Stepwise mutation of a nanobody against a WbqC-like family protein

The target was a WbqC-like protein family protein from Alteromonadales; the sequence used may be one domain of it.

Target sequence: MILSVMQPTYLPWLGYFALIQSADKFVFLDDVKLEKSDWHIRNRIKAKNQPLMLSCHVSTPNGRSAATIENTPFVKETVWKKKHLKSIYENYNKTDYFEELFPVLSSVFEKDKLNTVAEFNIALIKALMDYIGINTPTFISSKLSNVEGVKDSRLVSLCNILDCDVYLSPIGAKDYIEEFTPGGQLVKNNIDVYYQNFEHPEYLQRNGNFESHLSVIDCLFNIGPSKANELIKCSTKKAHHYADFY

Starting nanobody, numbered sequentially along the chain: QVQLQESGGGLVQPGGSLRLSCAASGLISSIFDMGWFRQAPGKEREFVAMIDWQGSFTDYADSVKGRFTISRDNGKNTVYLQMDSLKPEDTAVYYCAAAGIEDMMAFGRSRFTSWGQGTQVTVSS

A model of the two together, with the target as the first chain:
Amino acid sequence: MILSVMQPTYLPWLGYFALIQSADKFVFLDDVKLEKSDWHIRNRIKAKNQPLMLSCHVSTPNGRSAATIENTPFVKETVWKKKHLKSIYENYNKTDYFEELFPVLSSVFEKDKLNTVAEFNIALIKALMDYIGINTPTFISSKLSNVEGVKDSRLVSLCNILDCDVYLSPIGAKDYIEEFTPGGQLVKNNIDVYYQNFEHPEYLQRNGNFESHLSVIDCLFNIGPSKANELIKCSTKKAHHYADFY
Amino acid sequence: QVQLQESGGGLVQPGGSLRLSCAASGLISSIFDMGWFRQAPGKEREFVAMIDWQGSFTDYADSVKGRFTISRDNGKNTVYLQMDSLKPEDTAVYYCAAAGIEDMMAFGRSRFTSWGQGTQVTVSS
Repeated sequence: MILSVMQPTYLPWLGYFALIQSADKFVFLDDVKLEKSDWHIRNRIKAKNQPLMLSCHVSTPNGRSAATIENTPFVKETVWKKKHLKSIYENYNKTDYFEELFPVLSSVFEKDKLNTVAEFNIALIKALMDYIGINTPTFISSKLSNVEGVKDSRLVSLCNILDCDVYLSPIGAKDYIEEFTPGGQLVKNNIDVYYQNFEHPEYLQRNGNFESHLSVIDCLFNIGPSKANELIKCSTKKAHHYADFY
Repeated sequence: QVQLQESGGGLVQPGGSLRLSCAASGLISSIFDMGWFRQAPGKEREFVAMIDWQGSFTDYADSVKGRFTISRDNGKNTVYLQMDSLKPEDTAVYYCAAAGIEDMMAFGRSRFTSWGQGTQVTVSS
């Protein structure tokens, strides 16, 4: 059984969903530090001539140092949600899949009870998973019992709790996981380690030159859920075993 | 690959001002964010300010908010850090950094994979 773990981000890119699709189980890591400069509260969509940044408005009532993805509320005024939906409408209303995808997004944006970054991001990601046809079971780290450890030892704890003996990581985490030994604490605890090998595809994209690494909704609006599902599969290359780097 | 070149450091009296510049070159189409970090002697490198490549989003460390302003020059691939009301505690090497495509799954300081050589800022009476 393969586990992947990632922090819940705002309307993430194709590679995020490729990571979920490649795993047998997936954990939203929401009980870690929120950084306002990170993708937790922003992402990019395609405007006419360039990417357009969409940024959520959050408050940190107990200070920035205490802010986690799980405990960070949005500001009480939800004008930014309406602005985001308007920007999405204006830039995607002529795309082939607008009429079926836009209601999925607006339904989540309009829910009154999604008041934290974690709740909102997880709801959006799960709605998009369902739309794409990704059925990987998902878990939320703050809601699991008996999770122990920090850093890569916490990943070991999650694998043991969920009965997973293979960990699939984004490549960007390799230096962190293997700082001291090949495969880090995961391999020391008999959990095999692989790194995602995702090659960002080009797809038919409106409004000029192709822009990669936008929100997944850009792909979905332009080519639809079935083609996006296949594109994610074709763009996911054989994962790198940790030992292949030595 | 992105190359970053800082300029504008120097010696200034408390209460003074400096403006740092960072010019980006190379594969600049891969840049999503530009930022400034600083490192005082014997301390870890810490976040100072960030601006997204289009200039629509900024973030500041609490210790500099209201005193420092990050900005971008339209069409020049350059970001600036205007530092006003400088204090001795602001003494550090200031590094320009860029975050881009290759670390969409990284967080915090680890998102910034391209770094300048640093420029010294000294605030001393």

The structures were computed models, and the effect of each mutation was inferred from how a structure prediction model rated the interface; nothing was measured.

Step 1. The first mutation was D59M, in CDR2 of the starting nanobody, which served as the current lead. D59 lay against target K36 and formed a salt bridge with target R64, a helix residue. The mutant was predicted to bind far more weakly, so D59 was kept. M59 still rested on K36 and also reached target S37, but the salt bridge was gone, as was a hydrogen bond from the backbone of binder Y60 to R64. Methionine has no charge to offer R64, which probably explains part of the loss.

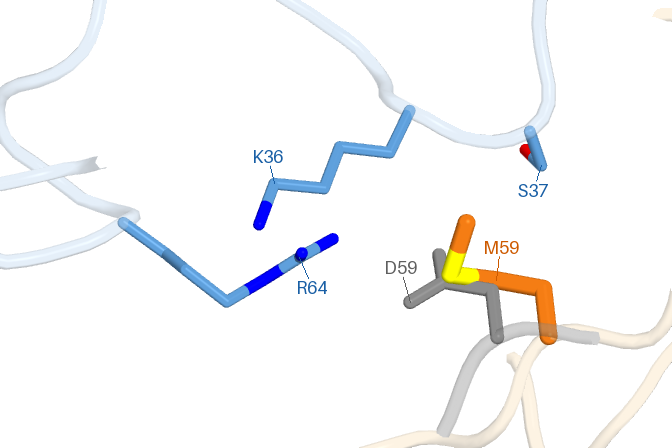
Close-up of D59M with target residues K36, S37 and R64 in blue, the old side chain in gray and the new one in orange. Here and below, any dashes link polar atoms that lie close in one sampled model; some don't hold up in repeat predictions, and the text doesn't count them.

Step 2. F107M changed a CDR3 residue of the same lead. F107 sat among target M6, Q7, T9, D38 and H40, a mixed patch of strand and loop residues. M107 was a poorer predicted binder, and the mutation was not carried forward. Methionine kept its hold on M6 but otherwise turned to target L29, L155 and A173. It thus swapped a largely polar neighborhood for a greasy one, and the contacts alone do not settle why that was predicted to cost binding.

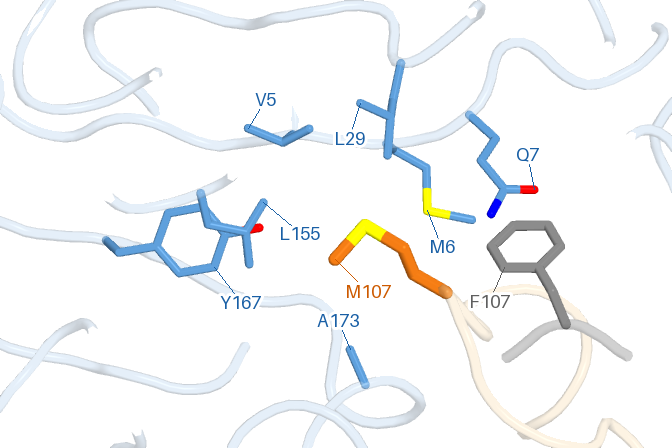
Close-up of F107M near target residues V5, M6, Q7, L29, L155, Y167 and A173, with the old binder laid onto the new pose.

Step 3. D59I returned to the CDR2 aspartate, which still touched K36 and paired with R64 in the current lead. Isoleucine at this position was predicted to diminish binding, and D59 stayed. I59 kept only the contact with K36. The salt bridge disappeared, and so did the hydrogen bond from the Y60 backbone to R64, while binder F57 gained contact with target M53. As with methionine, the likely reason is that an uncharged side chain cannot replace the aspartate's pairing with arginine.

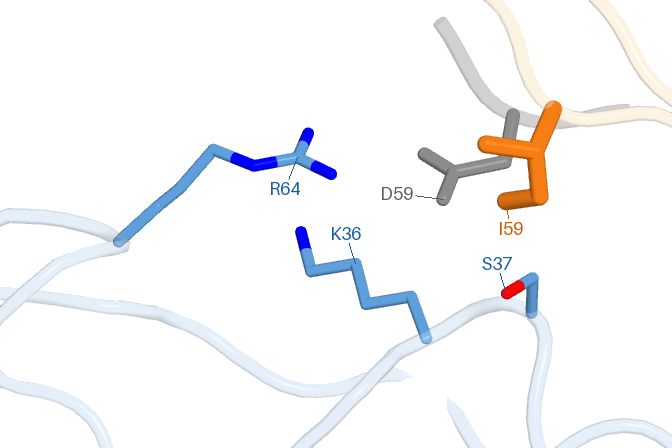
Close-up of D59I with target residues K36, S37 and R64.

Step 4. Two neighboring CDR3 mutations, F107I and G108S, were made together in the current lead. F107 held its place among M6, Q7, T9, D38 and H40, and the backbone of G108 made a hydrogen bond to target D38. The pair was predicted to bind far worse, and neither mutation was kept. I107 had only marginal contact with M6, Q7 and target Y176, and S108 had no lasting contact with the target. Lost contact at both positions may have contributed, but the shares of the two mutations cannot be separated.

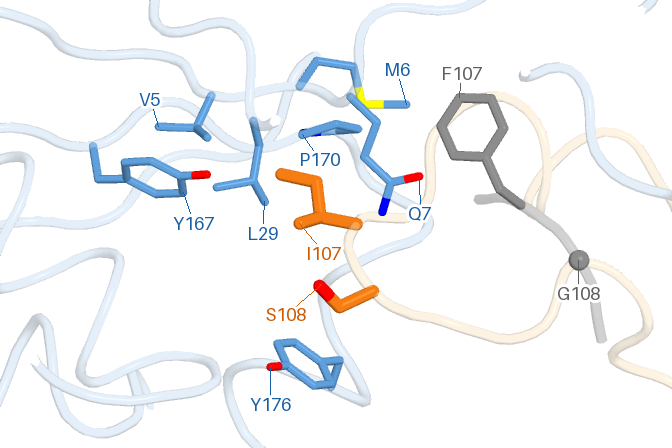
Close-up of F107I and G108S near target residues V5, M6, Q7, L29, Y167, P170 and Y176, with the old binder laid onto the new pose.

Step 5. In CDR1, F32I and D33T were introduced together. F32 rested on target W39, R44 and H213, and D33 formed a salt bridge with target R42. This double mutant was predicted to bind much more weakly than the current lead, which remained unchanged. I32 kept W39 and R44 but not H213, T33 only grazed R42, and the binder shifted on the target. Threonine carries no charge, so losing the pairing with R42 is a plausible cause, though F32I may have added to the harm.

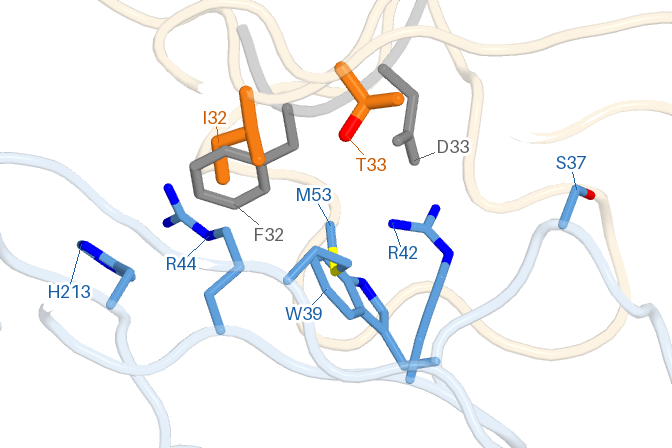
Close-up of F32I and D33T with target residues S37, W39, R42, R44, M53 and H213.

Step 6. D59N made a smaller change at the CDR2 position, since asparagine is close to aspartate in size and stays polar but is neutral. The residue it replaced touched K36 and formed the salt bridge with R64. The mutation was predicted to be very harmful, and D59 was retained. N59 made only faint contact with K36, S37 and R64. Because shape and polarity were largely preserved, the negative charge itself appears to be what mattered beside these two basic residues.

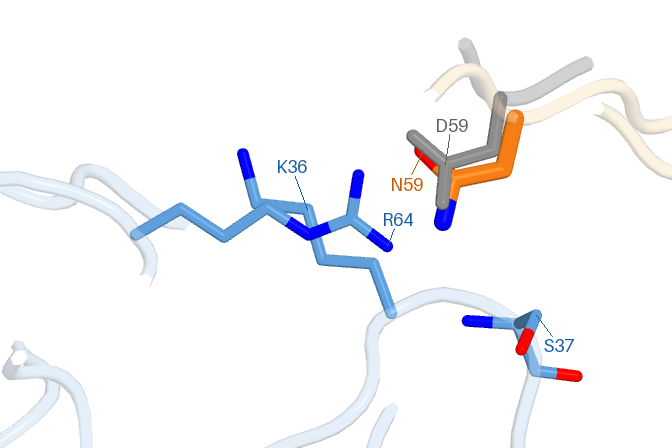
Close-up of D59N with target residues K36, S37 and R64.

Step 7. F32E in CDR1 was combined with S56D in CDR2. In the current lead, F32 lay on W39, R44 and H213, while S56 had only slight contact with M53. The double mutant was a poorer predicted binder and was set aside. E32 did form a salt bridge with R44, but D56 found no stable partner, and nearby CDR2 contacts with M53 and S55 were lost. The new charge pair apparently did not make up for what was given up, and the two mutations were not tested apart.

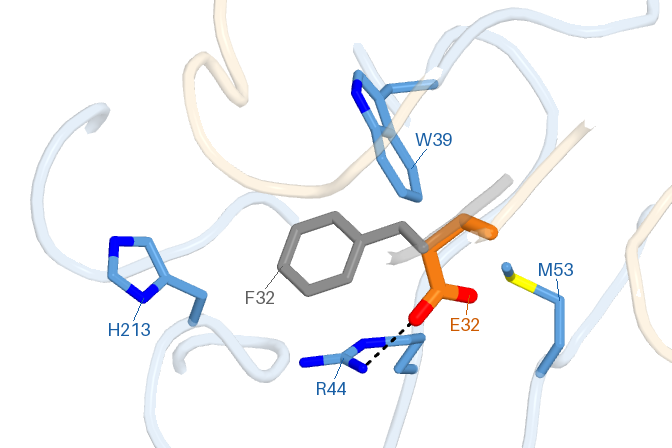
Close-up of F32E with target residues W39, R44, M53 and H213.

Step 8. S56F then tested the same CDR2 serine alone, again starting from slight contact with M53, a strand residue of the target. Phenylalanine here was predicted to weaken binding, and S56 was kept. The new ring did settle against M53, a reasonable match of greasy surfaces. The contacts therefore do not explain the result; an added contact was simply not accompanied by a predicted gain.

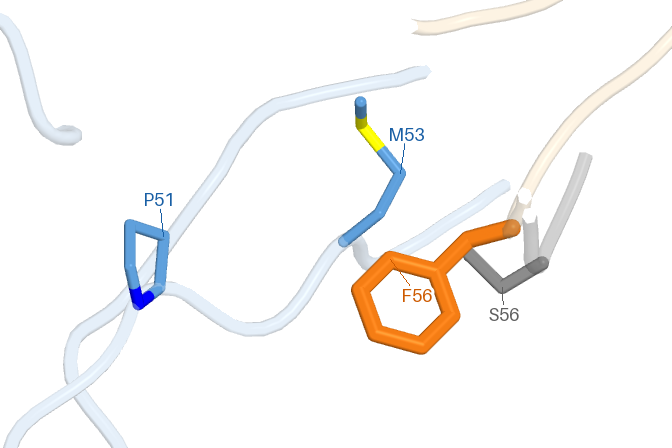
Close-up of S56F with target residues P51 and M53.

Step 9. F107D and R111I were combined in CDR3. F107 occupied the patch around M6, Q7, T9, D38 and H40. R111 formed a salt bridge with D38 and a hydrogen bond to the backbone of S37, although it also sat near the like-charged R42. Together the mutations were predicted to be strongly harmful, and the current lead stood. D107 only skimmed M6, Q7 and target P170, and I111 had little more than a brush with target G172. Isoleucine can neither pair with D38 nor hydrogen bond through its side chain, a likely part of the loss, but F107D may share the blame.

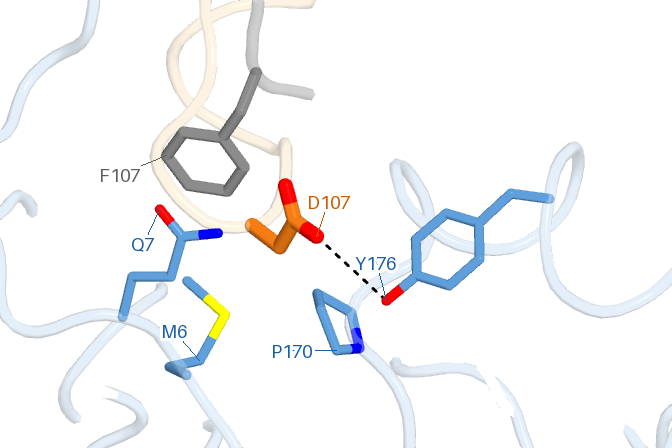
Close-up of F107D near target residues M6, Q7, P170 and Y176, with the old binder laid onto the new pose.

Step 10. F57L in CDR2 was paired with R111K in CDR3. F57 rested on R42 and S55, and R111 had the D38 salt bridge and the hydrogen bond to the S37 backbone. The combination was predicted to bind far more weakly, so both original residues stayed. L57 kept R42 but lost S55. K111 preserved the hydrogen bond to S37 and the proximity to R42, yet no longer paired with D38. Lysine is also positive, so charge alone was evidently not enough to keep that pairing; the smaller, non-aromatic L57 may have contributed too.

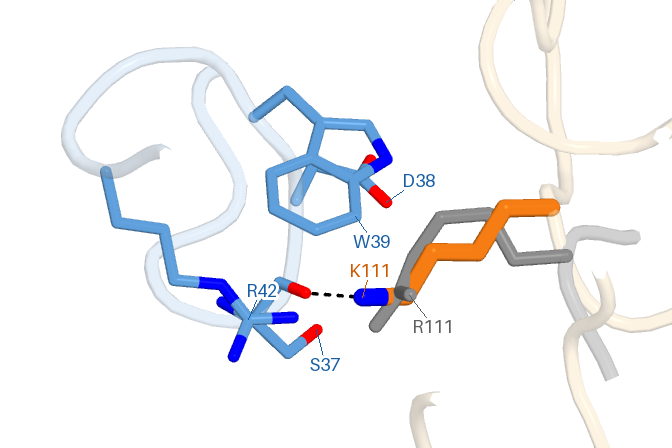
Close-up of R111K with target residues S37, D38, W39 and R42.

Step 11. F32L was made alone in CDR1, where F32 still touched W39, R44 and H213. The mutant was a better predicted binder than the current lead and replaced it, so L32 was carried forward. Leucine kept W39 but gave up R44 and H213, while binder D59 gained contact with S37. Fewer direct contacts at position 32 do not account for the improvement, and the reason remains open.

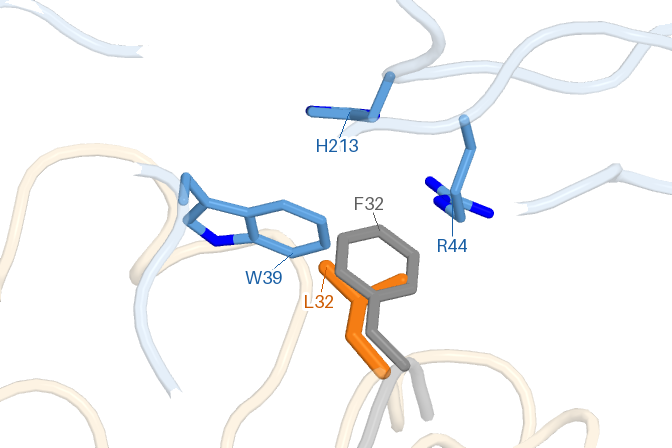
Close-up of F32L with target residues W39, R44 and H213.

Step 12. I101K and M105D were added together in CDR3, on top of L32. I101 rested on H213, and M105 filled a largely greasy area formed by M6, W13, Y16, L19 and P170. The pair was predicted to boost binding, and both mutations joined the current lead. K101 stayed on H213 while adding a salt bridge with target E211 and a hydrogen bond to S212. D105 moved to P170 and I171, with hydrogen bonds to the backbone of I171 and G172. Pairing lysine with an acidic residue is a plausible source of the gain, but this step did not divide the credit.

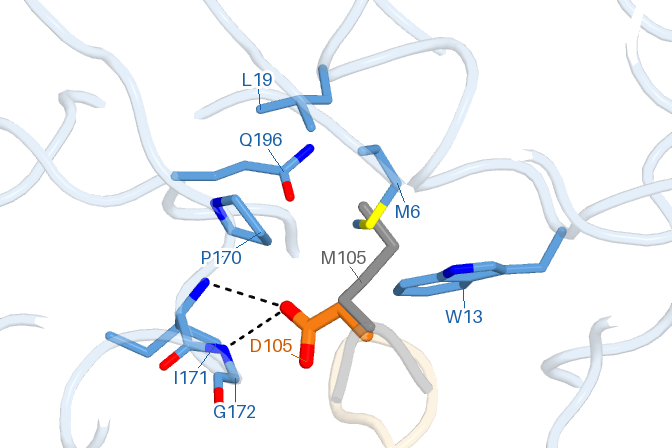
Close-up of M105D with target residues M6, W13, L19, P170, I171, G172 and Q196.

Step 13. L32N and D105G were tried together in the new lead. L32 lay on W39, and D105 held P170, I171 and the backbone of I171 and G172. Their replacements were predicted to bind worse, so L32 and D105 remained. N32 gained contact and hydrogen bonding with R44, whereas G105 was left with glancing contacts only. Glycine has no side chain with which to make the aspartate's hydrogen bonds, a likely contributor, though the effect of L32N was not isolated.

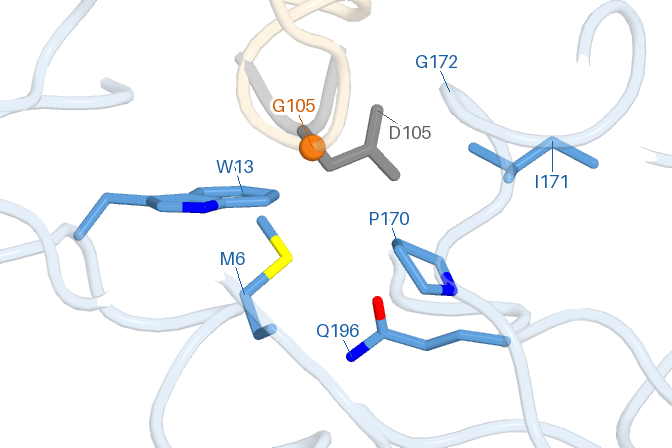
Close-up of D105G with target residues M6, W13, P170, I171, G172 and Q196.

Step 14. K101E and M104P were made together in CDR3. K101 paired with E211, hydrogen bonded to S212 and touched H213; M104 lay against W13, W39 and H213. The double mutant was predicted to be a far poorer binder, and neither change was kept. E101 had no lasting partner on the target, and P104 lost W39. Reversing the charge put a negative side chain where E211 had favored a positive one, which probably hurt, but M104P may also have mattered.

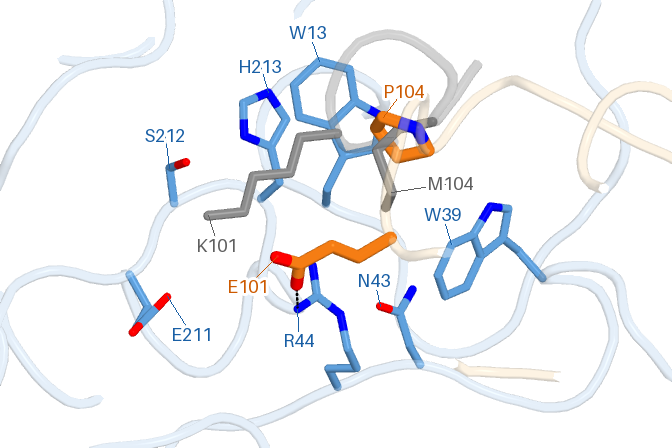
Close-up of M104P and K101E with target residues W13, W39, N43, R44, E211, S212 and H213.

Step 15. F57Y in CDR2 was combined with F107P in CDR3. By now F57 touched K36, R42 and S55, and F107 still sat among M6, Q7, T9, D38 and H40. The pair was predicted to be harmless, with binding about the same, and the current lead was left as it was. Y57 kept all three contacts and added a hydrogen bond to the K36 backbone. P107 moved to A173 and Y176, and D105 exchanged its backbone hydrogen bonds for one to W13. Gains and losses may have balanced, but the pair cannot show whether either mutation was neutral alone.

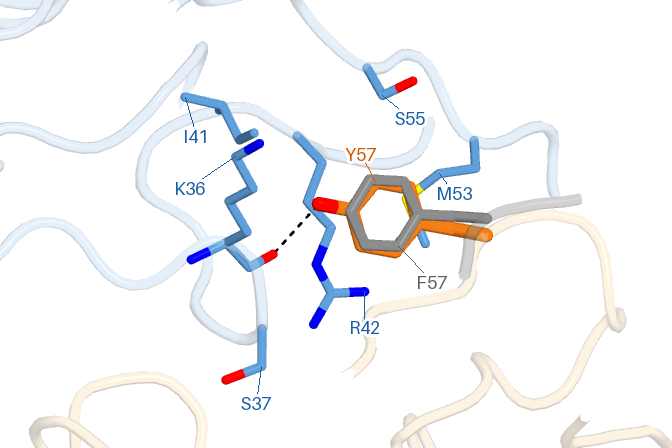
Close-up of F57Y with target residues K36, S37, I41, R42, M53 and S55.

Step 16. L32Y placed an aromatic residue back in CDR1, where L32 rested on W39. It was predicted to bind far worse, and L32 stayed. Y32 kept W39 and added contact and a hydrogen bond with R44. Elsewhere, D59 lost its hydrogen bond to the S37 backbone, and D105 lost one to I171. Those losses may have outweighed the local gains, but the contacts do not clearly explain so large a drop.

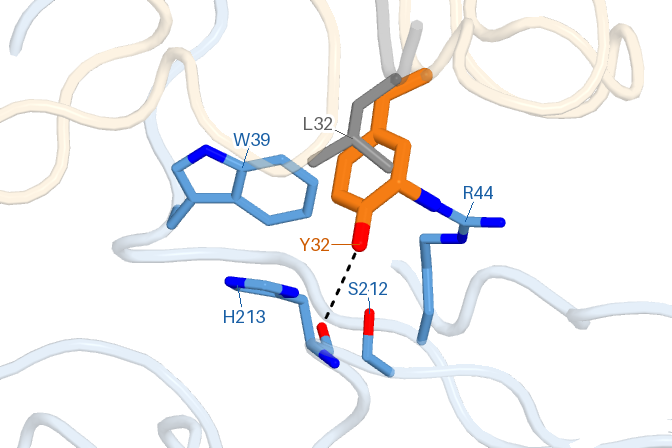
Close-up of L32Y with target residues W39, R44, S212 and H213.

Step 17. K101I restored the original CDR3 isoleucine while leaving L32 and D105 in place. K101 had its salt bridge with E211, its hydrogen bond to S212 and its contact with H213. The mutation was predicted to diminish binding greatly, and K101 was kept. I101 touched W13 and H213, but the binder adopted a different pose. Isoleucine cannot pair with E211, the likely reason. The result also indicated that M105D without I101K did not account for the gain in step 12.

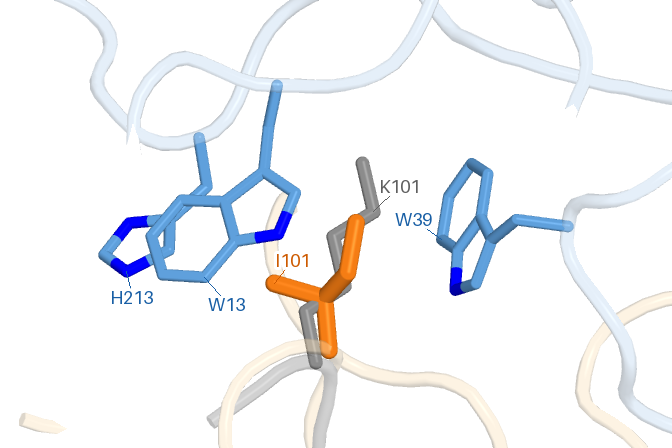
Close-up of K101I near target residues W13, W39 and H213, with the old binder laid onto the new pose.

The overall best design was therefore the starting nanobody with F32L, I101K and M105D. It was predicted to bind far better than the start.

Final nanobody: QVQLQESGGGLVQPGGSLRLSCAASGLISSILDMGWFRQAPGKEREFVAMIDWQGSFTDYADSVKGRFTISRDNGKNTVYLQMDSLKPEDTAVYYCAAAGKEDMDAFGRSRFTSWGQGTQVTVSS

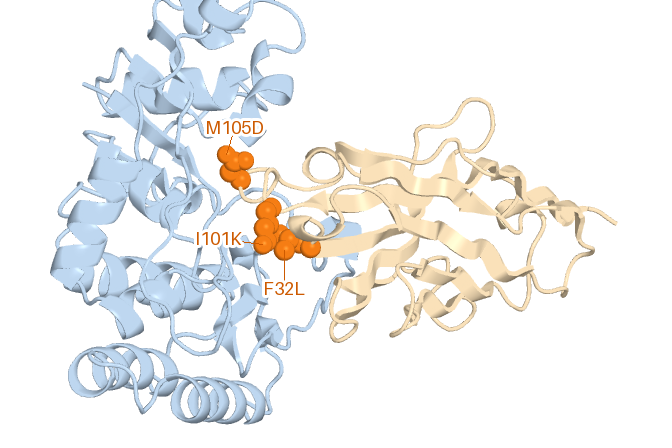
The whole final complex, with the target in pale blue, the binder in pale orange and the side chains that differ from the start as orange spheres.

For this target, the predictions favor a binder that matches charges at a few defined points. The clearest case is position 59, where an acidic side chain faces R64 and K36: methionine, isoleucine and neutral asparagine were each predicted to be worse. Position 101 favors lysine, opposite E211; isoleucine alone was predicted to be much worse in the final context, and glutamate was too, though alongside M104P. An acid at 33 facing R42 and arginine at 111 facing D38 also look worth keeping, but they were changed only in combination.

Position 32 favors leucine against W39. Phenylalanine and tyrosine were predicted to be worse in direct comparisons, even though both touched more of the target. At 105, aspartate suits the backbone of I171 and G172, but its own contribution was never isolated. Position 57 seems to want an aromatic ring over R42 and S55, with tyrosine tolerated in a pair. Phenylalanine at 107 is the safer choice over methionine, although proline was tolerated alongside F57Y. Serine at 56 is best left alone, since phenylalanine was predicted to be harmful there despite touching M53.

What the predictions advise against is removing or reversing a paired charge, and assuming that a larger side chain or an extra contact will bring tighter binding.